# Nanobody swaps against Stenotrophomonas phosphoglycerate kinase

A glutamate on a strand of Stenotrophomonas phosphoglycerate kinase stood out at this site, presenting its acidic side chain to the nanobody's CDR2 loop. Beside it, CDR1 and CDR3 covered a largely hydrophobic surface running from the strand onto a helix. All structures and binding effects described here came from computation rather than measurement.

Target sequence, possibly a single domain of the enzyme: MGLDMFAGKTRKDVVDNTAVPIMEWRKHPDLHGYMQALYASRSGCKDPMKFNKKPLFLSRQDLEDLRQAVLSGQLPKTEGHFFGESLPEEQHFDLIFIDGACRLIDQGWNVFYDSWW

Starting nanobody: QVQLVESVGGLVQPGDSLRLSCAASGPYADRYFMAWFRQVPGKEREFVSHISPMGWTDYADSVEGRFTISRDSAKRTVYLQMNTLAPEDTAAYYCAAAVVILLDETPPEGYKSWGQGTLVTVSS

The predicted pose of the binder on its target:
């Protein structure tokens, strides 16, 4: 049991069985907390439990904003049951993800974040 | 980056099975998607299968049902079990690793680490 995190791509505006996984994290709660806050700002739903297993589509602007948050150390310090702790090495992988995701969007893909915990 | 070393391939008969392995070394090897590609001389390198860090798998249509990819995180090794081999499976097989999968290219972008390749020959 714990925080499993992934990103995927799809040509559709919904996530179904044609979506393709492109990136995974495990126990990176500060990234998850960032995504939860973004989801809450769009949906109006502030209950973190409602974000579990809910895909969040990321625009190119969302990815640029995330890049700035990662580079400036502004990911929110986040806790949860069995979430673990974000390590400094995660910045490197976050930036690789952001670069790849931006390229996929430029190629006409939709990119989303999802998690289960 | 991770370093990748494939097992020795082989010469087999049609209908035989063969298992390839790929040992990964280097920091954070368990964070990478691991893949097998193959190449017949004079042709482009072709996707065979990949497995994600969490264990999600995908297969090329030509091998689905016959080949199985698997991963042993404790040994930092990925395997390709190849069953019901046919002469068409004769190729150099390559192990590859990526943090992010960008699927539309040959070789696919994102795969920054590659093994040296190992030859599998299925006699006719």
């Amino acid at each position: 049991m714990g925080l499993d995190m992934f990103a995927g791509k799809t040509r559709k505006d919904v996530v179904d069985n044609t979506a393709v996984p492109i990136m995974e994290w495990r126990k990176h709660p500060d990234l998850h907390g960032y995504m939860q806050a973004l989801y809450a700002s769009r949906s109006g739903c502030k209950d973190p439990m409602k974000f579990n297993k809910k895909p969040l589509f990321l625009s190119r602007q969302d990815l640029e904003d995330l890049r700035q948050a990662v580079l400036s150390g502004q990911l929110p310090k986040t806790e949860g049951h069995f979430f673990g702790e974000s390590l400094p090495e995660e910045q490197h992988f976050d930036l690789i993800f952001i670069d790849g995701a931006c390229r996929l969007i430029d190629q006409g893909w939709n990119v989303f974040y999802d998690s289960w915990w | 980056q991770v370093q990748l070393v494939e097992s020795v391939g082989g010469l087999v008969q049609p209908g035989d099975s063969l298992r390839l392995s790929c040992a990964a070394s280097g920091p954070y090897a368990d964070r990478y998607f691991m893949a097998w590609f193959r190449q017949v001389p004079g042709k482009e390198r072709e996707f065979v299968s990949h497995i994600s860090p969490m264990g999600w798998t995908d297969y090329a249509d030509s091998v689905e049902g016959r080949f199985t990819i698997s991963r042993d995180s404790a040994k930092r090794t990925v395997y390709l079990q190849m069953n019901t081999l046919a002469p068409e499976d004769t190729a150099a097989y390559y192990c590859a690793a990526a943090v992010v999968i960008l699927l539309d290219e040959t070789p696919p972008e994102g795969y920054k680490s590659w093994g040296q390749g190992t030859l599998v020959t299925v006699s006719s």

Residues are numbered sequentially along each chain, not by an antibody scheme. Every swap was in the nanobody, and each trial was compared with the current lead, initially the starting design.

## Trial 1: P53L

With P53L in CDR2, the nanobody was predicted to bind more weakly. P53 had rested against target E24, and the leucine variant could not be placed reliably on the target. Proline restricts the backbone, so its ring may have helped shape the loop around the glutamate.

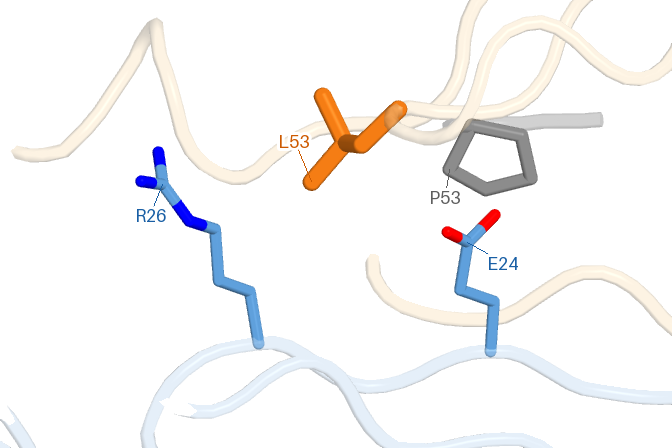
P53L near target E24 and R26, with the old side chain in gray, the new one in orange and target residues in blue. The close-ups each come from a single predicted structure, whose polar contacts are dashed; the text counts only contacts that most of the models share.

## Trial 2: F33S and S52P

Pairing F33S in CDR1 with S52P in CDR2 made predicted binding far weaker. F33 had covered target I22 and M23, while S52 had hydrogen-bonded to target E24. No dependable binding arrangement emerged. Losing either the aromatic ring or the hydroxyl could have contributed.

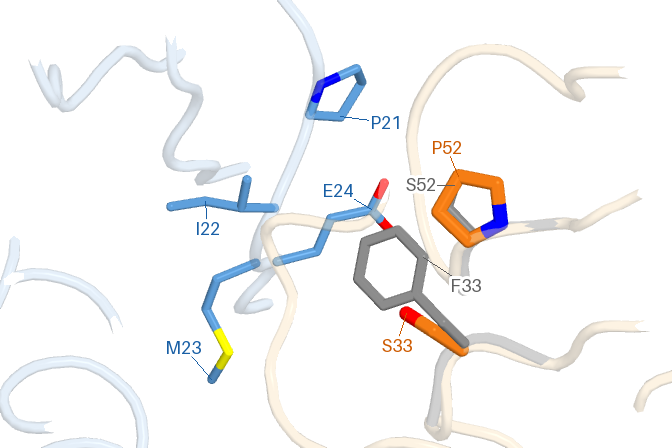
F33S and S52P laid onto the earlier design's pose, beside target P21, I22, M23 and E24.

## Trial 3: L103I

L103I in CDR3 left predicted binding about the same. Leucine had grazed target K9, whereas isoleucine leaned on target V20. Trading one modest contact for another apparently mattered little, and the swap was not kept.

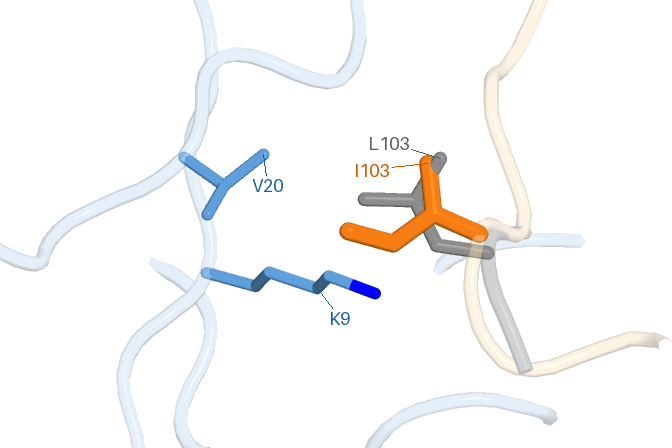
L103I beside target K9 and V20.

## Trial 4: R31N and E105T

The variant carrying R31N and E105T was predicted to bind far more weakly. In CDR1, R31 had formed a salt bridge with target E90 and lain against target F93; in CDR3, E105 had only brushed target Q107. The variant's placement was uncertain. Short, neutral asparagine cannot replace arginine's reach or charge, making R31N the likelier cause, though it was not tested alone.

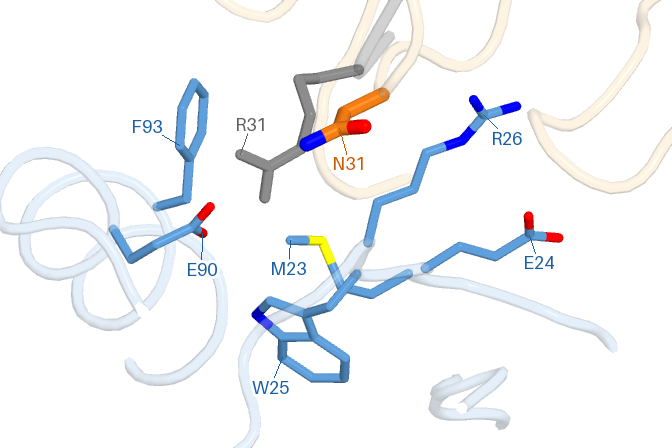
R31N with target E90, F93 and nearby strand residues.

## Trial 5: P53K and M54F

Predicted binding weakened with the neighbouring CDR2 swaps P53K and M54F. Both original residues had touched target E24, and M54 had also reached target D4 and F6 and made a backbone hydrogen bond to the glutamate. Without a reliable model of the new complex, neither swap could be singled out.

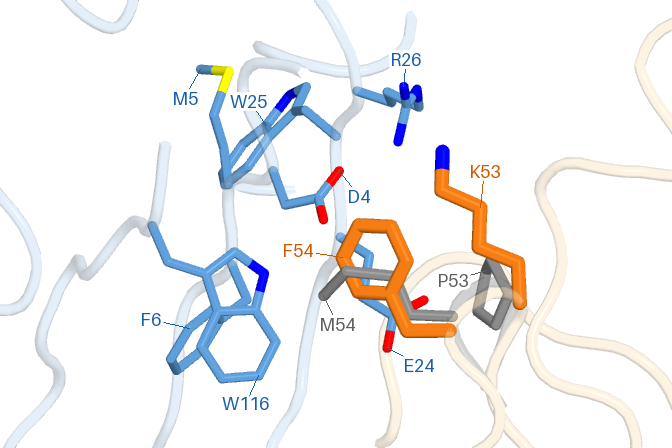
P53K and M54F among target residues including D4, F6 and E24.

## Trial 6: S52R, V100N and L103W

Together, S52R, V100N and L103W gave much weaker predicted binding. They replaced the serine bonded to target E24, the valine against target I96 and the leucine skimming target K9. The variant found no convincing position. Crowding near the glutamate and a polar amide on a hydrophobic surface were both plausible costs.

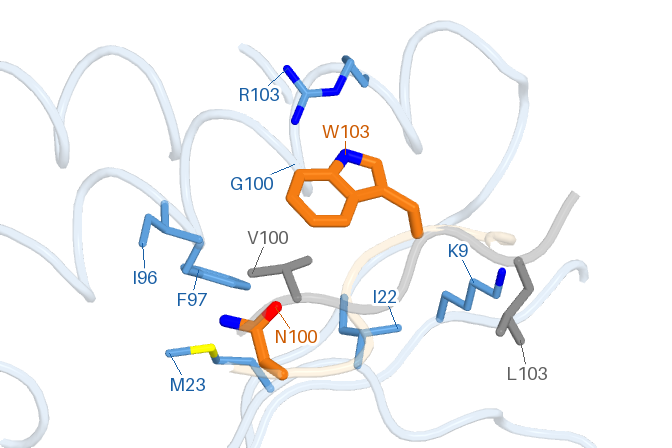
V100N and L103W near target K9, I22, M23, I96 and F97.

## Trial 7: V100I

V100I in CDR3 was predicted to bind more tightly and became the current lead. Valine had touched only target I96, while isoleucine also reached target I22, M23 and F97. The extra carbon probably filled more of the hydrophobic space between strand and helix while preserving valine's branched shape.

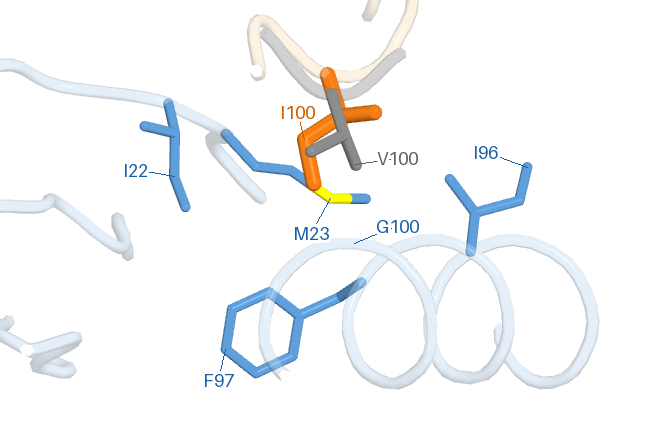
V100I with target I22, M23, I96, F97 and G100.

## Trial 8: Y28N, F33I and I100Y

Combining Y28N, F33I and I100Y produced a design predicted to bind far more weakly. N28 still met target E89 and F93, but I33 lost the phenylalanine's hold on target I22 and M23. Y100 left target I96 and F97 to lie along the strand from P21 to E24.

The nanobody shifted, gaining helix contacts through its Y32 and I101. Meanwhile, binder L102 parted from target L104, and binder E109 lost its salt bridge to target R103. Tyrosine may have been too large for the space, although its effect was not isolated.

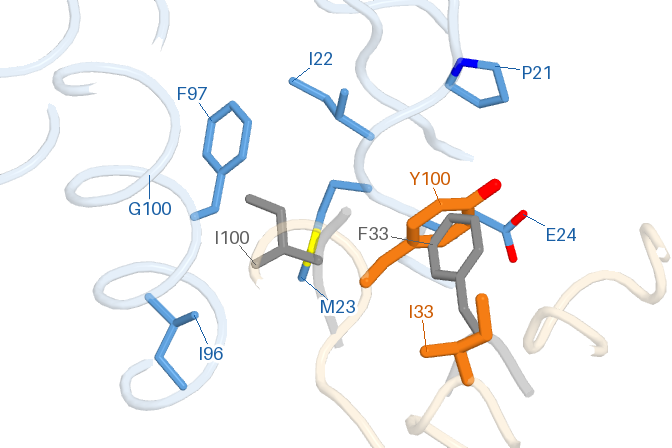
I100Y and F33I with target P21 through E24, I96 and F97.

## Trial 9: W56R and I101L

W56R in CDR2 and I101L in CDR3 tightened predicted binding, and both were carried forward. W56 had rested on target P21 and W116; arginine instead formed a salt bridge with target E24, which binder F33 now touched too. L101 preserved the backbone-to-backbone hydrogen bond with target I22 and added packing against it. Charge pairing, closer packing or both could have supplied the gain.

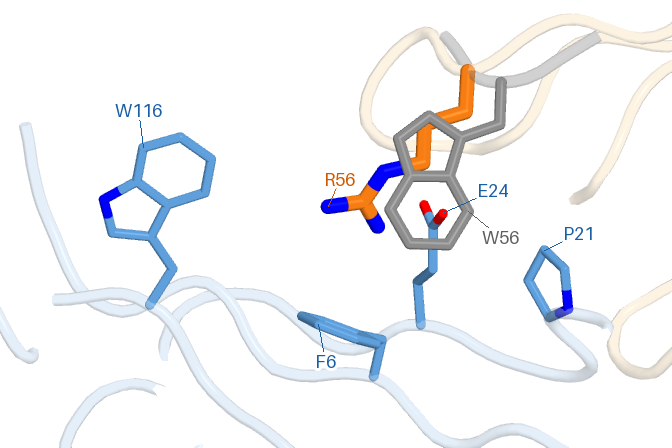
W56R beside target F6, P21, E24 and W116.

## Trial 10: M54L and P107D

After M54L and P107D, the nanobody was predicted to bind more tightly, making it the current lead. L54 retained the contacts with target D4 and E24, including the backbone hydrogen bond, and exchanged target F6 for R26. Binder position 107 had no lasting contact before or after. The less flexible leucine may have suited these strands better than methionine, but an indirect effect of P107D remained possible.

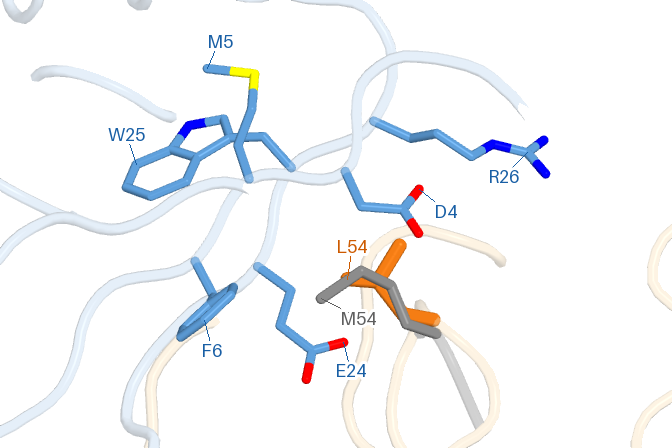
M54L among target residues including D4, F6, E24 and R26.

## Trial 11: R31F and F33P

Far weaker binding was predicted for R31F with F33P, both in CDR1. R31 had engaged target E90 and F93, and F33 had spanned target I22 through E24. The new complex could not be modelled with confidence. Phenylalanine cannot form the salt bridge, and proline offers less surface and may have distorted the backbone.

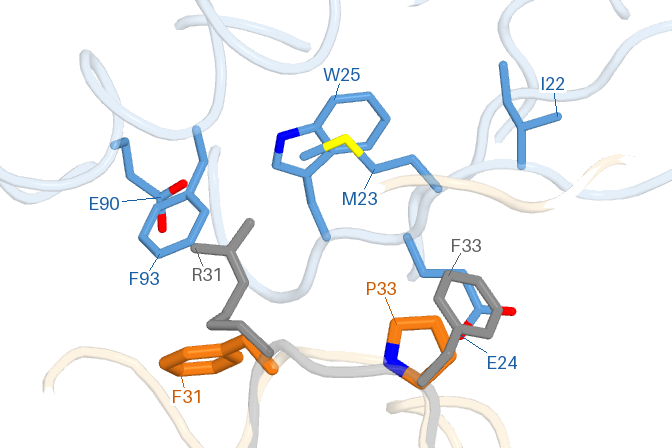
R31F and F33P laid onto the earlier design's pose, near target I22, M23, E24, E90 and F93.

## Trial 12: L54F, I100V and L102I

The hydrophobic swaps L54F, I100V and L102I weakened predicted binding. F54 added target F6 and W25 to the leucine's partners, while V100 and I102 kept those of their predecessors. Elsewhere, binder R31 reached target W25, and binder K112 came close to the likewise positive target R103. Repulsion or a poorer fit may have outweighed the added packing, but the contacts did not settle the cause.

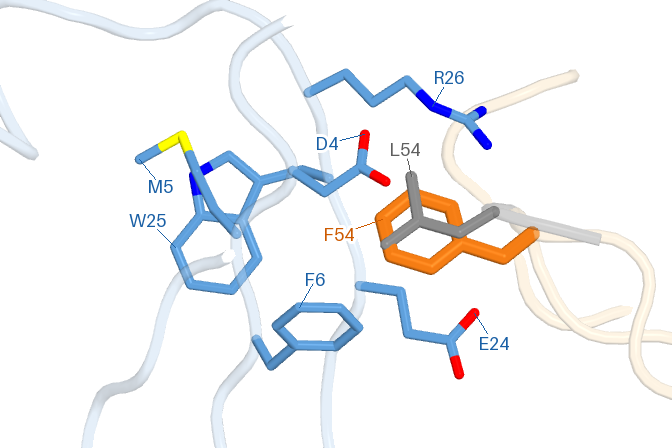
L54F with target D4 through F6 and E24 through R26.

## Trial 13: S52N

S52N alone was predicted to bind far more weakly. Asparagine lost the serine's hydrogen bond to target E24 and merely grazed target P21. Binder R31 moved from target F93 to W25, and binder F33 and L54 lost target E24 and D4, respectively. Although an amide can donate hydrogen bonds, it probably lacked the right geometry where the small hydroxyl had fitted.

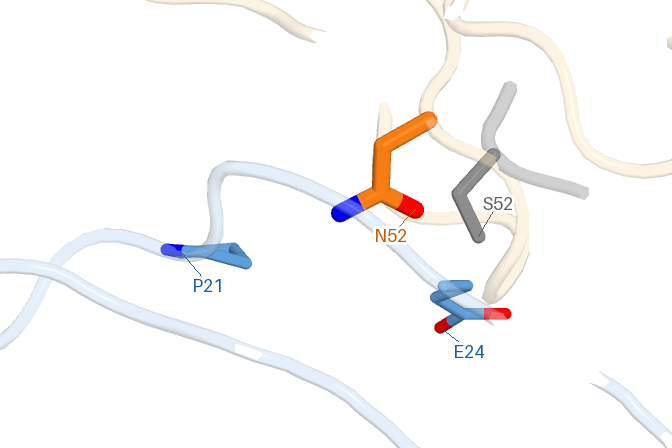
S52N beside target P21 and E24.

## Trial 14: S52V, P53L and R56N

Changing CDR2 with S52V, P53L and R56N led to weaker predicted binding. V52 touched target E24 without the serine's hydrogen bond, and N56 gave up both the salt bridge to it and the contact with target P21. L53 lay against target E24 and R26 and made a backbone hydrogen bond to the glutamate, apparently too little to compensate.

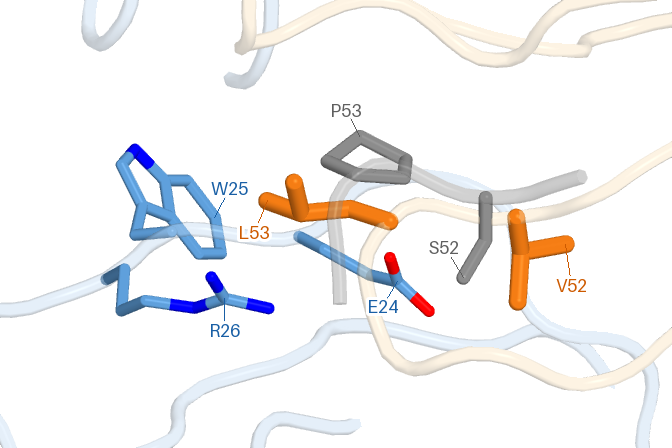
P53L and S52V with target E24, W25 and R26.

## Trial 15: Y28H, D104G and E105P

The design with Y28H, D104G and E105P was predicted to bind more tightly and took over as the current lead. H28 sat against target E89 and F93, as tyrosine had. In CDR3, acidic residues with no steady partners in the previous lead gave way to G104 and P105, which brushed target V20 and P21, with glycine also skimming target K9. Binder R56 gained contact with target F6. These small differences did not clearly explain the gain; altered loop shape or reduced negative charge may have helped.

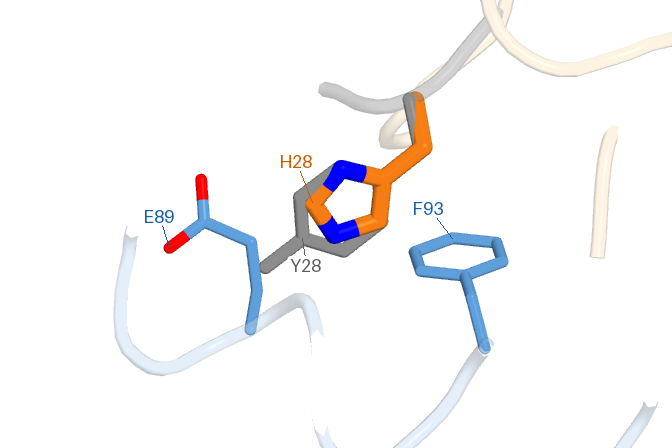
Y28H beside target E89 and F93.

## Trial 16: S52D and G104R

Predicted binding became much weaker with S52D and G104R. D52 lost the hydrogen bond to target E24 and only skimmed target P21, while R104 found no stable partner. Binder R31, F33 and L54 lost the same contacts as with S52N, despite new packing on target W25, P21 and F97. That resemblance suggested position 52 as the cause, perhaps compounded by repulsion between aspartate and the target glutamate.

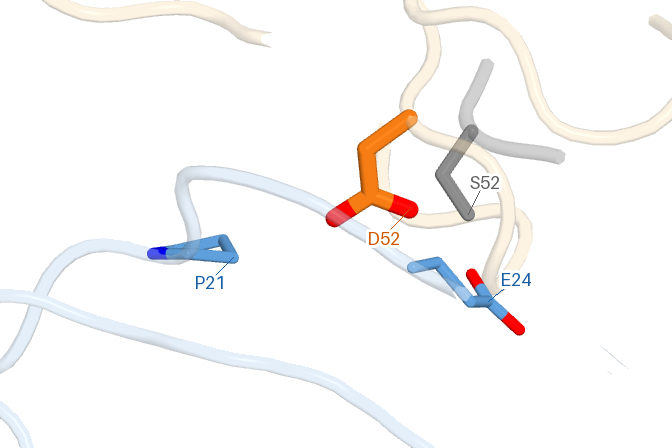
S52D beside target P21 and E24.

## Trial 17: S52P and L102E

S52P with L102E was predicted to bind about as tightly as the current lead, which stayed in place. P52 made only glancing contact with target E24, without the hydrogen bond, and binder R56 left target F6. In CDR3, E102 retained the backbone hydrogen bond to target K9 and the packing on target G100 and L104, and added a salt bridge to target R103. That pairing may have offset a cost from proline, or both swaps may have been nearly neutral.

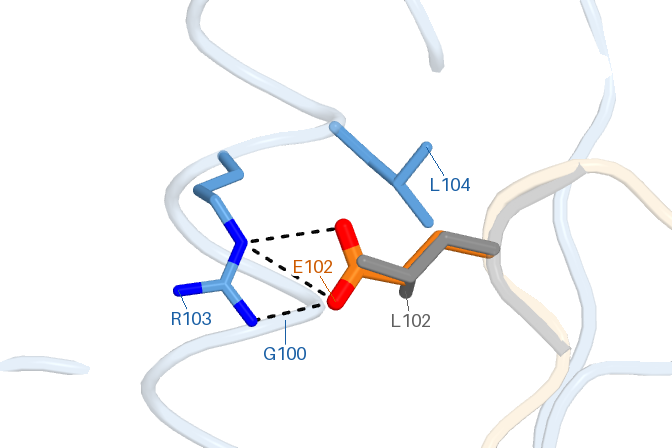
L102E with target G100, R103 and L104.

## The final design

The best design came from trial 15 and was predicted to bind far more tightly than the start, with a confidently modelled interface. It carried Y28H, M54L, W56R, V100I, I101L, D104G, E105P and P107D.

Final nanobody: QVQLVESVGGLVQPGDSLRLSCAASGPHADRYFMAWFRQVPGKEREFVSHISPLGRTDYADSVEGRFTISRDSAKRTVYLQMNTLAPEDTAAYYCAAAVILLLGPTDPEGYKSWGQGTLVTVSS

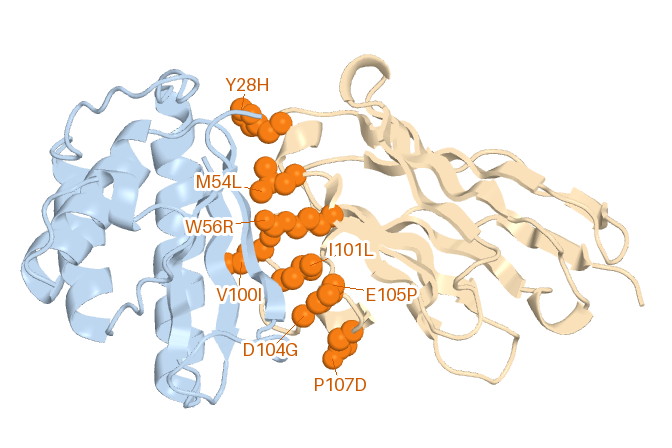
The whole final complex, with the target in pale blue, the nanobody in pale orange and side chains differing from the start as orange spheres.

## What this target wants from a binder

Around target E24, the predictions favored a closely fitted CDR2: a small hydroxyl at S52, proline at 53 and leucine at 54. Arginine at 56 arrived in a favorable pair, although the final model showed it against target F6 without its earlier salt bridge.

Across target I22, M23, F93 and I96, they favored the binder's aromatic F33 and aliphatic V99 and I100, with V100I the only gain isolated to a single swap. Binder L101 and L102 supplied backbone hydrogen bonds to target I22 and K9. On the helix, the binder's long, positive R31 paired with target E90, and its H28 ring covered target E89 and F93.

The predictions argued most directly against asparagine at binder position 52 and leucine at 53. Combinations also fared poorly when they replaced R31 or F33, or put arginine, aspartate or valine at 52, phenylalanine at 54, or asparagine or tyrosine at 100.